User: The target is glutamate racemase from Enterobacteriaceae, and the binder is a 65-residue minibinder.
Target sequence: MTNKLQRYEIILPTTTRCSNIGNIFKPTALILDSGVGGLSVHKEIRNSLPNIRYIYVFDNAGFPYGGKNKSFIIERVLKIVYAVQKKHILSIIIIACNTASIMTLPYLRESFDIPIVGVVPAIKSAAQITHNGIIGLLATQLTIRYSYTHNLIARFAAQCNIKMLGSSELVFLAEHKLQGEEVNNNIIKKIIQPWLSRSKPPDTVVLGCTHFSLLRKEIAAVLPEGINLIDSCSAIAHRVSCILGNQENYINIENNIAYVTQNNSYTQNLLPVLKFLGFSRMIELRL
Starting binder, the first baseline: MPQRWRLSVRFRRRDGSSKTKSKVFDAENTVELLRRIQDLIREGDTPDTETIKVRLEPLPPGEDS

Folding the sequences together gives this model.
């Protein structure tokens, strides 16, 4: 596939007037996370929608969101989306962080007129799959403490025994993995040890952080065989596909772009994985 | 770097006649490009318009005004 621009010719429908023609361009999905966790969501969405345009925002200046207060996260996410919208026509916004989704979705939906999709822990799916009724939730401490998470449990898994483990260390481990570092599985084993010591361990584990989806193989390696690992990525990809549908004969003039909010050696180390995932450029987004 | 474009919009009327409006401009991004397309459509559209065809052609930098 060439990166050269070409001539485009589009016939507009008779019902379309000049005010509603943004859909002549290739649909663009904005995926936002403070770190690499949203790349797990991007990968899953791309499998079902390989022919839309992707913008990934790596808000590394605000990383990690799991360590920040609610007002910081809301203000930051709003500011980033406004900045991207100045240069790009967006079809959908995906907040690819469980913590940020829980905190920001209501404010984003009030501020923007385009579809906004977030990520929540897959508690309902886990409750449907478990046989012994014991479900592990692996997430950030903020996700575990936030009332939204407890409301999901009460609503969809009231008869299950939910064993929660919060880890910011796993977030950093996933970040380092994507920079090319080897994963030390003993770190994961130590974090998960409270579940492993039980006479009745969980039979289902929810990966309640998109970063942890990047560590799926490593987490599976330290868990007993037969344990179901569930994340939210396939559910998000399905929802995005339903919202966007299929489109043909659109103008395709822009490549997939990754934005960072602070360009440094850390973000430069991500270039190989970004290129592998189809992002042609990494650009600093000035706020 | 802004990309230079030739934008042509053809308005086909119900009586079978056509009118084409054309402009050359620079656009930094898709948002600016969309605005230019909308402006040119607005300039030429009439109640008699049946079909609007939009053509975009990329141009080399700087040589044509």
């Amino acid at each position: 596939m060439t990166n050269k621009l070409q001539r485009y010719e589009i016939i507009l429908p008779t019902t379309t007037r000049c005010s509603n023609i943004g859909n002549i361009f290739k649909p663009t999905a904005l995926i936002l996370d403070s770190g690499v966790g949203g790349l797990s969501v991007h990968k899953e969405i791309r499998n079902s929608l390989p022919n839309i345009r992707y913008i990934y925002v790596f808000d590394n200046a605000g990383f990690p969101y799991g360590g920040k207060n609610k007002s910081f996260i809301i203000e930051r996410v709003l500011k980033i989306v406004y900045a991207v919208q100045k240069k790009h026509i967006l079809s959908i916004i995906i907040i690819a962080c469980n913590t940020a989704s829980i905190m920001t979705l209501p404010y984003l939906r009030e501020s923007f007129d385009i579809p906004i999709v977030g990520v929540v822990p897959a508690i309902k799916s886990a409750a449907q799959i478990t046989h012994n009724g014991i479900i592990g939730l692996l997430a950030t401490q903020l996700t575990i403490r936030y009332s939204y998470t407890h409301n999901l449990i009460a609503r969809f898994a009231a008869q299950c025994n939910i064993k929660m483990l919060g880890s910011s260390e796993l977030v950093f481990l996933a970040e380092h993995k994507l920079q090319g570092e080897e994963v030390n599985n003993n770190i994961i084993k130590k974090i998960i040890q409270p579940w492993l010591s039980r006479s009745k361990p969980p039979d289902t584990v929810v990966l309640g952080c998109t970063h942890f989806s990047l560590l799926r193989k490593e987490i599976a390696a330290v868990l007993p065989e037969g344990i179901n690992l569930i994340d939210s990525c396939s559910a998000i990809a399905h929802r995005v596909s339903c919202i966007l549908g299929n489109q043909e004969n659109y103008i395709n003039i822009e490549n997939n772009i990754a934005y960072v909010t602070q360009n440094n050696s850390y973000t430069q180390n991500l270039l190989p994985v970004l290129k592998f995932l189809g992002f042609s450029r990494m650009i600093e987004l000035r706020l | 770097m802004p990309q230079r474009w030739r934008l042509s919009v053809r308005f086909r009327r119900r009586d079978g006649s056509s009118k084409t409006k054309s402009k050359v401009f620079d656009a930094e991004n898709t948002v600016e490009l969309l605005r230019r397309i909308q402006d040119l459509i607005r300039e030429g559209d009439t109640p008699d318009t049946e079909t609007i065809k939009v053509r975009l052609e990329p141009l080399p930098p700087g040589e044509d005004s």
The structures are predicted, and each effect on binding is a computed judgment from how a structure prediction model scores the interface; nothing here is measured. The first step makes two mutations in the binder: Arg42→Ile, late in its helix, and Leu56→Trp, in its third strand. What happens?

Reply: The pair is predicted to weaken binding, so the baseline stays. Arg42 had packed against target Cys18, while the backbone of Leu56 paired with that of target Tyr8. With both changes, the model finds no placement it trusts, so there are no new contacts to read. Tryptophan's bulk may be hard to fit at 56, but the two effects can't be separated.

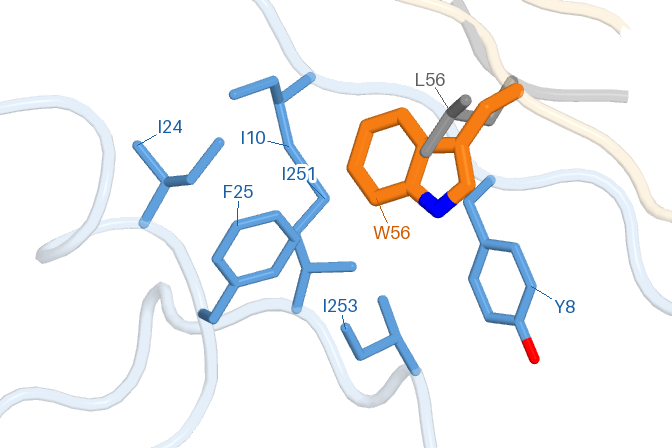
Leu56→Trp, with the old side chain in gray, the new one in orange, and target residues including Tyr8, Phe25 and Ile253 in blue. These views use one predicted model apiece and draw its polar contacts as dashes; the discussion ignores those that don't recur across predictions.

User: The next step combines Leu33→Tyr, in the helix, with Glu57→Lys, in the third strand. How does that fare?

Reply: The double mutant is less likely to bind, by the model, and is dropped. Leu33 had rested on target Phe25, and Glu57 lay against target Arg7. Again the predicted pose is too uncertain to show what replaces them. Lysine would bring positive charge towards Arg7, a plausible handicap, though the tyrosine could equally be at fault.

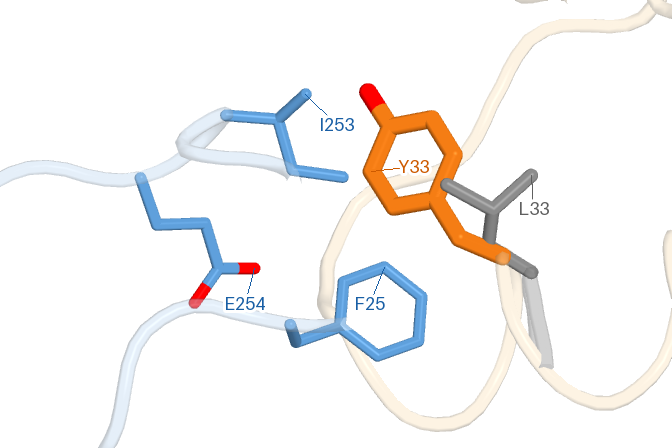
Leu33→Tyr, shown with target residues Phe25, Ile253 and Glu254.

User: Now Arg55→Gln, also in the third strand, together with Pro60→Lys, in the loop just after it?

Reply: Computed binding goes up by a large margin, and both mutations enter the baseline. Arg55 had sat near target Arg7, like charge facing like; Gln55 instead hydrogen-bonds to target Glu9. Lys60 only comes near target Met1, where Pro60 had no steady contact. Elsewhere, the Arg42 side chain gains a hydrogen bond to the backbone of target Ser19, while Leu34 loses its packing on target Ile21 and Gly22. Relief from the charge repulsion is a likely contributor, but the gain belongs to the pair.

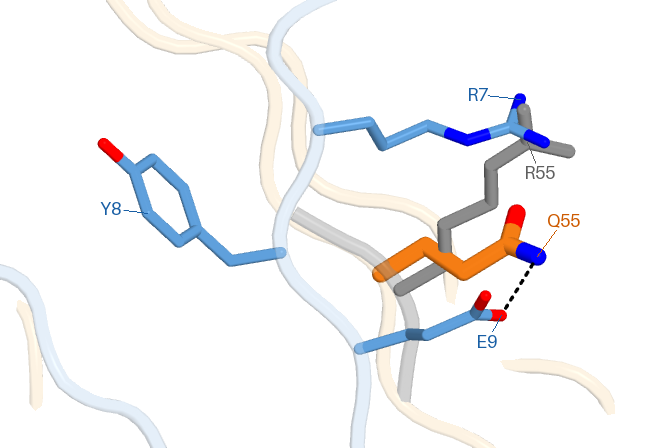
Arg55→Gln beside target residues Arg7, Tyr8 and Glu9.

User: From that baseline, take Gln38→Tyr in the helix and Thr49→Gln in the loop before the third strand.

Reply: This is a far poorer predicted binder, so neither mutation is kept. The Gln38 side chain had hydrogen-bonded to the backbone of target Ile21 and packed on that residue; Tyr38 keeps only the packing. Thr49 had used its own backbone to hydrogen-bond with target Arg17, whereas Gln49 is merely close to Arg17 and Thr14. Arg42 also loses its bond to Ser19. Fewer hydrogen bonds may explain the drop, with the blame unassigned between the two.

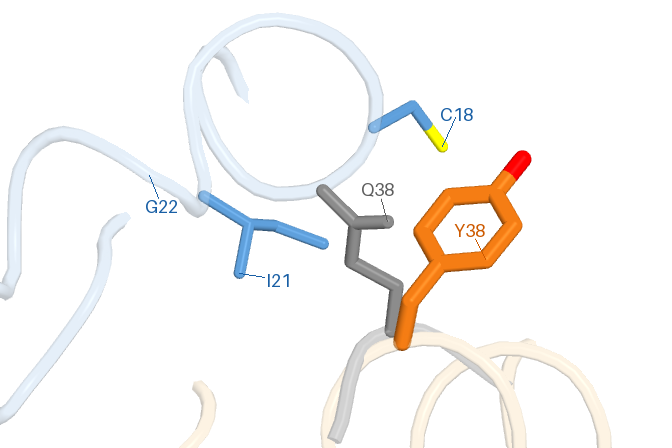
Gln38→Tyr near target residues Cys18, Ile21 and Gly22.

User: What about a single mutation in the middle of the third strand, Val54→Thr?

Reply: It is predicted to diminish binding strongly, and the baseline keeps valine. Val54 pairs backbone to backbone with target Ile10 and packs its side chain on Ile10 and Leu12. With threonine, the model no longer commits to a pose. The two side chains are close in size, but threonine carries a polar hydroxyl, which probably suits these greasy neighbors less well.

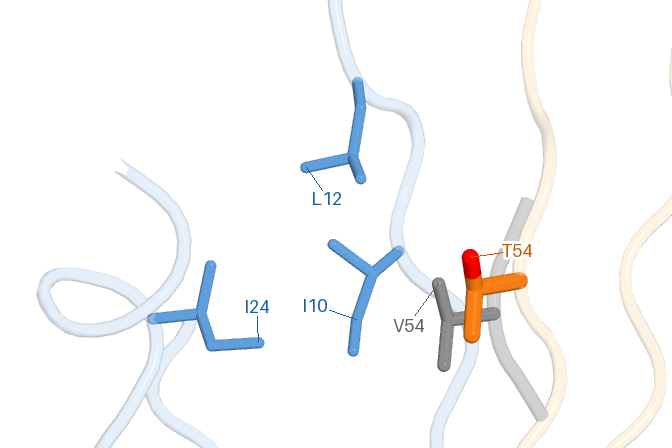
Val54→Thr, facing target residues Ile10, Leu12 and Ile24.

User: The next step changes Asn29→Asp, in the loop leading into the helix, and Thr51→Val, at the start of the third strand.

Reply: By the model, this version is much less likely to bind, and it isn't carried forward. Asn29 had packed on target Lys87; Asp29 is only near Lys86 and Lys87. Val51 gains packing on target Leu12, but neighboring Ile52 loses its own packing there, and Arg42 again loses its bond to Ser19. Negative charge near lysines would normally look favorable, so these contacts don't really account for so large a fall.

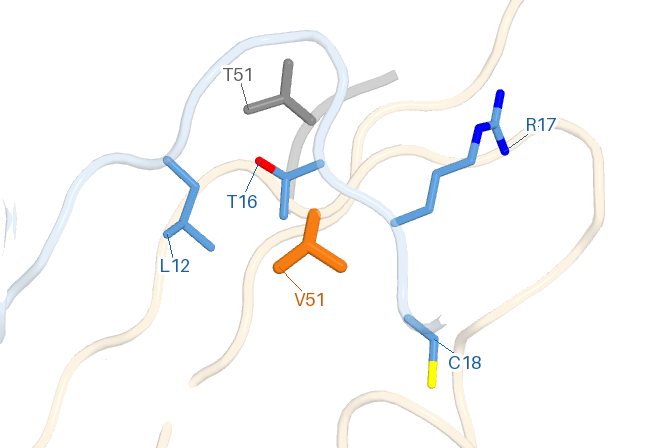
Thr51→Val, with the old binder laid onto the new pose, near target residues Leu12, Thr16, Arg17 and Cys18.

User: And Pro47→Glu, in the loop after the helix, with Lys60→Arg?

Reply: Computed binding is essentially unchanged, so the baseline stands. Pro47 had only been near target Arg17, and Lys60 near target Met1; their replacements make no steady contact at all. With so little at stake at either position, a flat result is unsurprising.

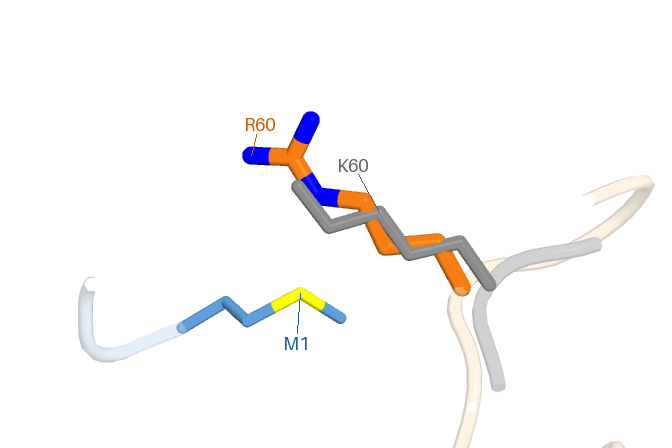
Lys60→Arg, with target residue Met1.

User: Try Val31→Ile, early in the helix, and Asp48→Glu, in the loop after it.

Reply: The pair is predicted to weaken binding severely, and the baseline is unaltered. Val31 had packed on target Lys87 and His88; Ile31 shifts to His88 and Ile89, and nearby Asn29 loses its contact with Lys87. Glu48 comes close to target Arg17, where Asp48 had nothing steady. Isoleucine's slightly larger size might disturb this edge of the helix, but the contacts alone don't explain the scale of the loss.

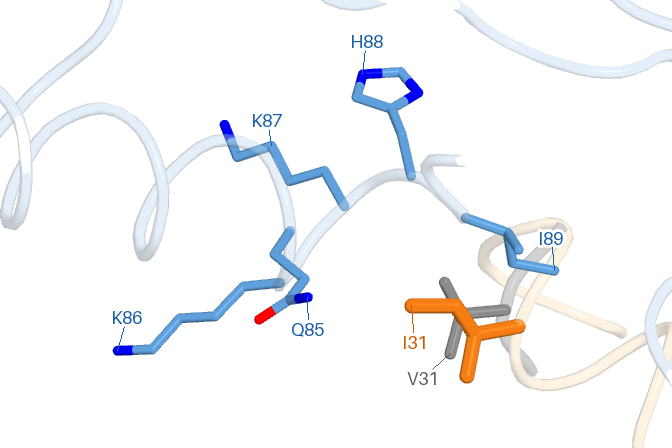
Val31→Ile against target residues Lys86, Lys87, His88 and Ile89.

User: Next is a lone mutation in the middle of the helix, Leu34→Gln.

Reply: This is a better predicted binder, and Gln34 joins the baseline. Leu34 had packed on target Phe25 and Ile89. Gln34 keeps the contact with Ile89, gives up Phe25, and hydrogen-bonds through its side chain to the backbone of target Gly22 and Ile24. The Asp45 side chain also gains a bond to the backbone of Cys18. The polar side chain probably helps because exposed loop backbone offers it partners that leucine cannot use.

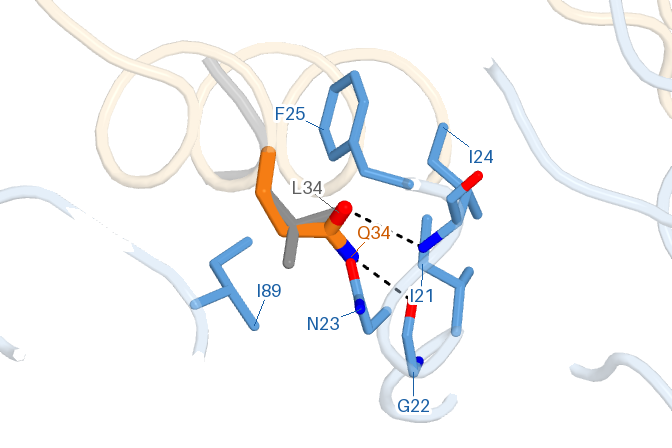
Leu34→Gln over target residues Gly22, Ile24, Phe25 and Ile89.

User: Two neighbors in the third strand now change together: Glu57→Asp and Pro58→Leu.

Reply: The double mutant is more likely to bind, by the model, and both changes are carried forward. Glu57 had only been near target Gln6 and Arg7; Asp57 forms a salt bridge with Arg7 and packs on Lys4. Pro58 had packed on target Tyr8, while Leu58 pairs by backbone with Leu5 and Gln6 and packs on Leu5. Proline lacks the backbone N–H that other residues have, so leucine may let the strand pairing run further. The steps don't show how much each mutation contributes.

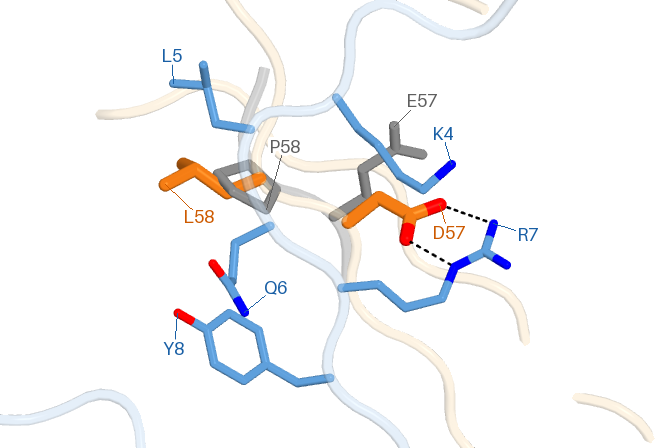
Glu57→Asp and Pro58→Leu along target residues Lys4, Leu5, Gln6, Arg7 and Tyr8.

User: Returning to position 42 in the helix, what does Arg42→Met do?

Reply: It leaves predicted binding about where it was, so arginine stays. The Arg42 side chain hydrogen-bonds to the backbone of target Cys18 and Ser19; Met42 loses those bonds but packs on Ser19. Hydrophobic contact may roughly make up for the missing polar ones.

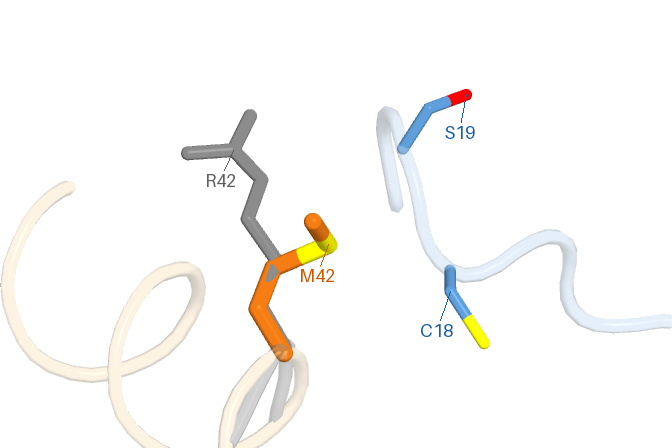
Arg42→Met beside target residues Cys18 and Ser19.

User: One stretch earlier in the helix, how about Ile37→Met?

Reply: Computed binding goes down sharply, and the baseline keeps isoleucine. Oddly, both side chains pack on the same target residues, Ile24 and Phe25. The differences lie nearby: Gln34 loses its bond to the backbone of Ile24, and Gln38 loses one to the backbone of Ser19. Methionine's longer side chain may disturb those neighbors, though the contacts at 37 itself don't reveal why.

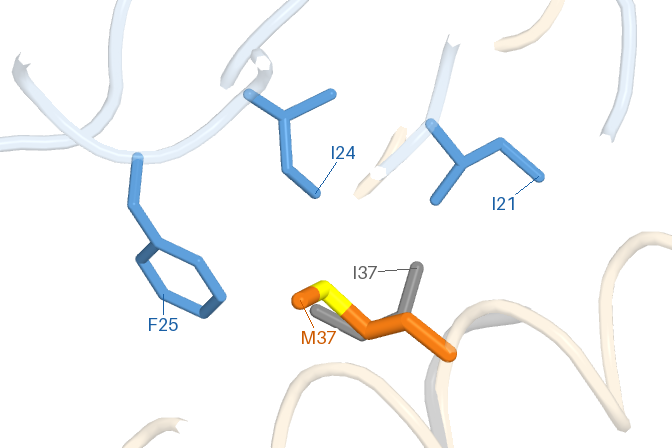
Ile37→Met at target residues Ile21, Ile24 and Phe25.

User: Then position 42 once more, this time Arg42→Leu?

Reply: No real change is predicted, and the baseline is retained. Leu42 swaps arginine's hydrogen bonds to the Cys18 and Ser19 backbone for packing on Cys18. As with methionine, a greasy contact seems able to stand in for the polar ones.

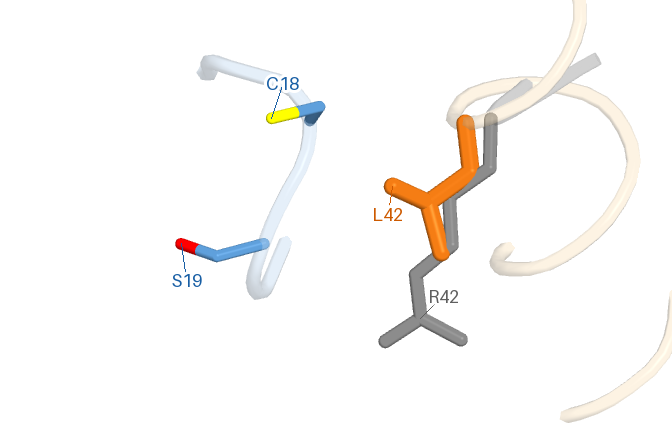
Arg42→Leu beside target residues Cys18 and Ser19.

User: In the third strand, what follows from Leu56→Val?

Reply: It is a much poorer predicted binder, so leucine remains. The backbone pairing with target Tyr8 survives, but the side chain's packing moves from Phe25 to Ile251. Gln34 also loses its hydrogen bonds to the backbone of Gly22 and Ile24. Valine is smaller and probably fills the space beside Phe25 less well.

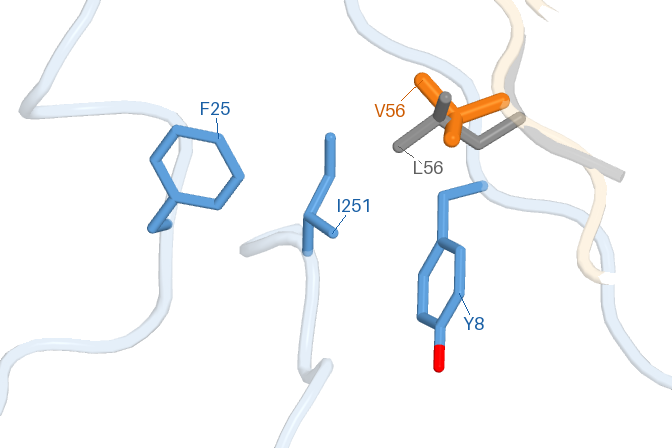
Leu56→Val among target residues Tyr8, Phe25 and Ile251.

User: Two residues along, consider Leu58→Ile.

Reply: This mutation is predicted to diminish binding, and it is set aside. Leu58 pairs by backbone with target Leu5 and Gln6 and packs on Leu5; Ile58 keeps only the Gln6 pairing and packs on Tyr8 instead. Asp57 and Leu59 both lose their packing on Lys4. The two side chains are equally greasy and equal in size, so shape is the likelier issue.

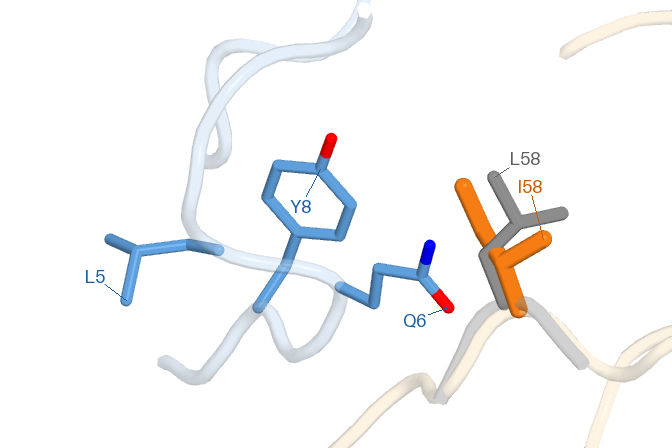
Leu58→Ile alongside target residues Leu5, Gln6 and Tyr8.

User: Finally, Gln34→Ile in the helix together with Leu59→Ile at the end of the third strand?

Reply: Binding is predicted to weaken greatly, so neither is adopted. Ile34 packs on target Ile21, Phe25 and Ile89, but Gln34's hydrogen bonds to the loop backbone vanish. Ile59 packs on Lys4, just as Leu59 did. Losing the polar contacts at 34 is a reasonable suspect, although the paired change leaves some doubt.

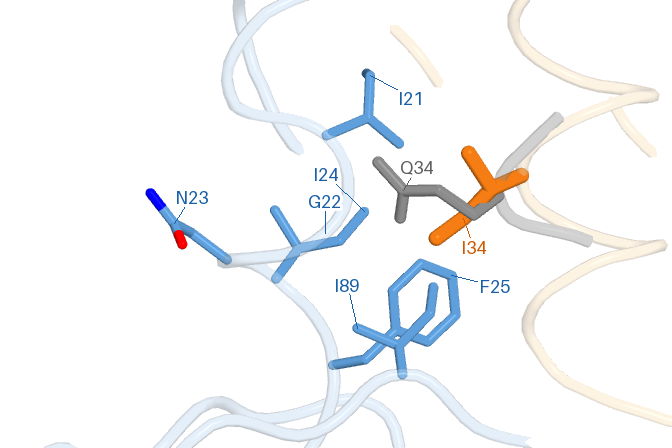
Gln34→Ile over target residues Ile21, Gly22, Ile24, Phe25 and Ile89.

User: Which design is the best overall, then?

Reply: It is the baseline carrying Leu34→Gln, Arg55→Gln, Glu57→Asp, Pro58→Leu and Pro60→Lys, and it is far more likely to bind than the starting design, by the model. Whether it binds in reality is unknown.
Final binder sequence: MPQRWRLSVRFRRRDGSSKTKSKVFDAENTVELQRRIQDLIREGDTPDTETIKVQLDLLKPGEDS

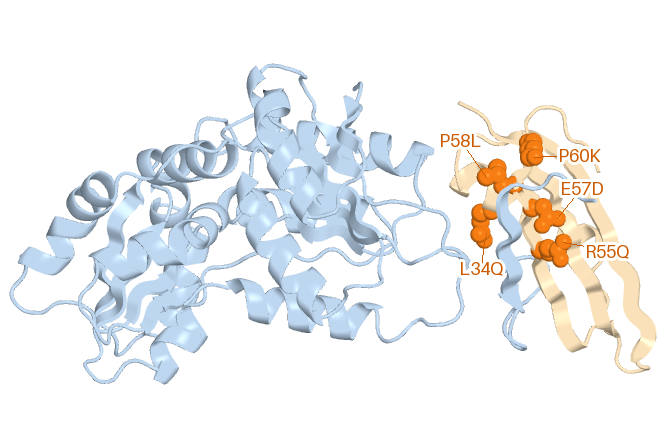
The whole final complex, with the target in pale blue, the binder in pale orange, and the side chains that differ from the start as orange spheres.

User: What does this target want from a binder?

Reply: The predictions favor two surfaces working together: a strand that pairs with target residues 5 to 12, and a helix that covers the loop around residues 18 to 25.

On the strand, they favor well-fitted hydrophobic side chains: valine at 54 rather than threonine, leucine at 56 rather than valine, and leucine at 58 rather than isoleucine. Near target Arg7, they favor neutral or acidic residues. Gln55 and Asp57 both arrived in winning pairs, and Lys57 appeared in a losing one, so avoiding positive charge there is sensible but not isolated.

On the helix, position 34 favors glutamine, whose side chain can reach the loop backbone; leucine is weaker there, and isoleucine fared badly in a pair. Position 37 favors isoleucine over methionine. Keeping Gln38 and Val31 looks prudent, though their replacements were tested only alongside other changes. Position 42 is forgiving: arginine, methionine and leucine come out about equal.

The main things to avoid are a polar side chain at 54, a greasy one at 34, and the assumption that similar hydrophobic residues are interchangeable.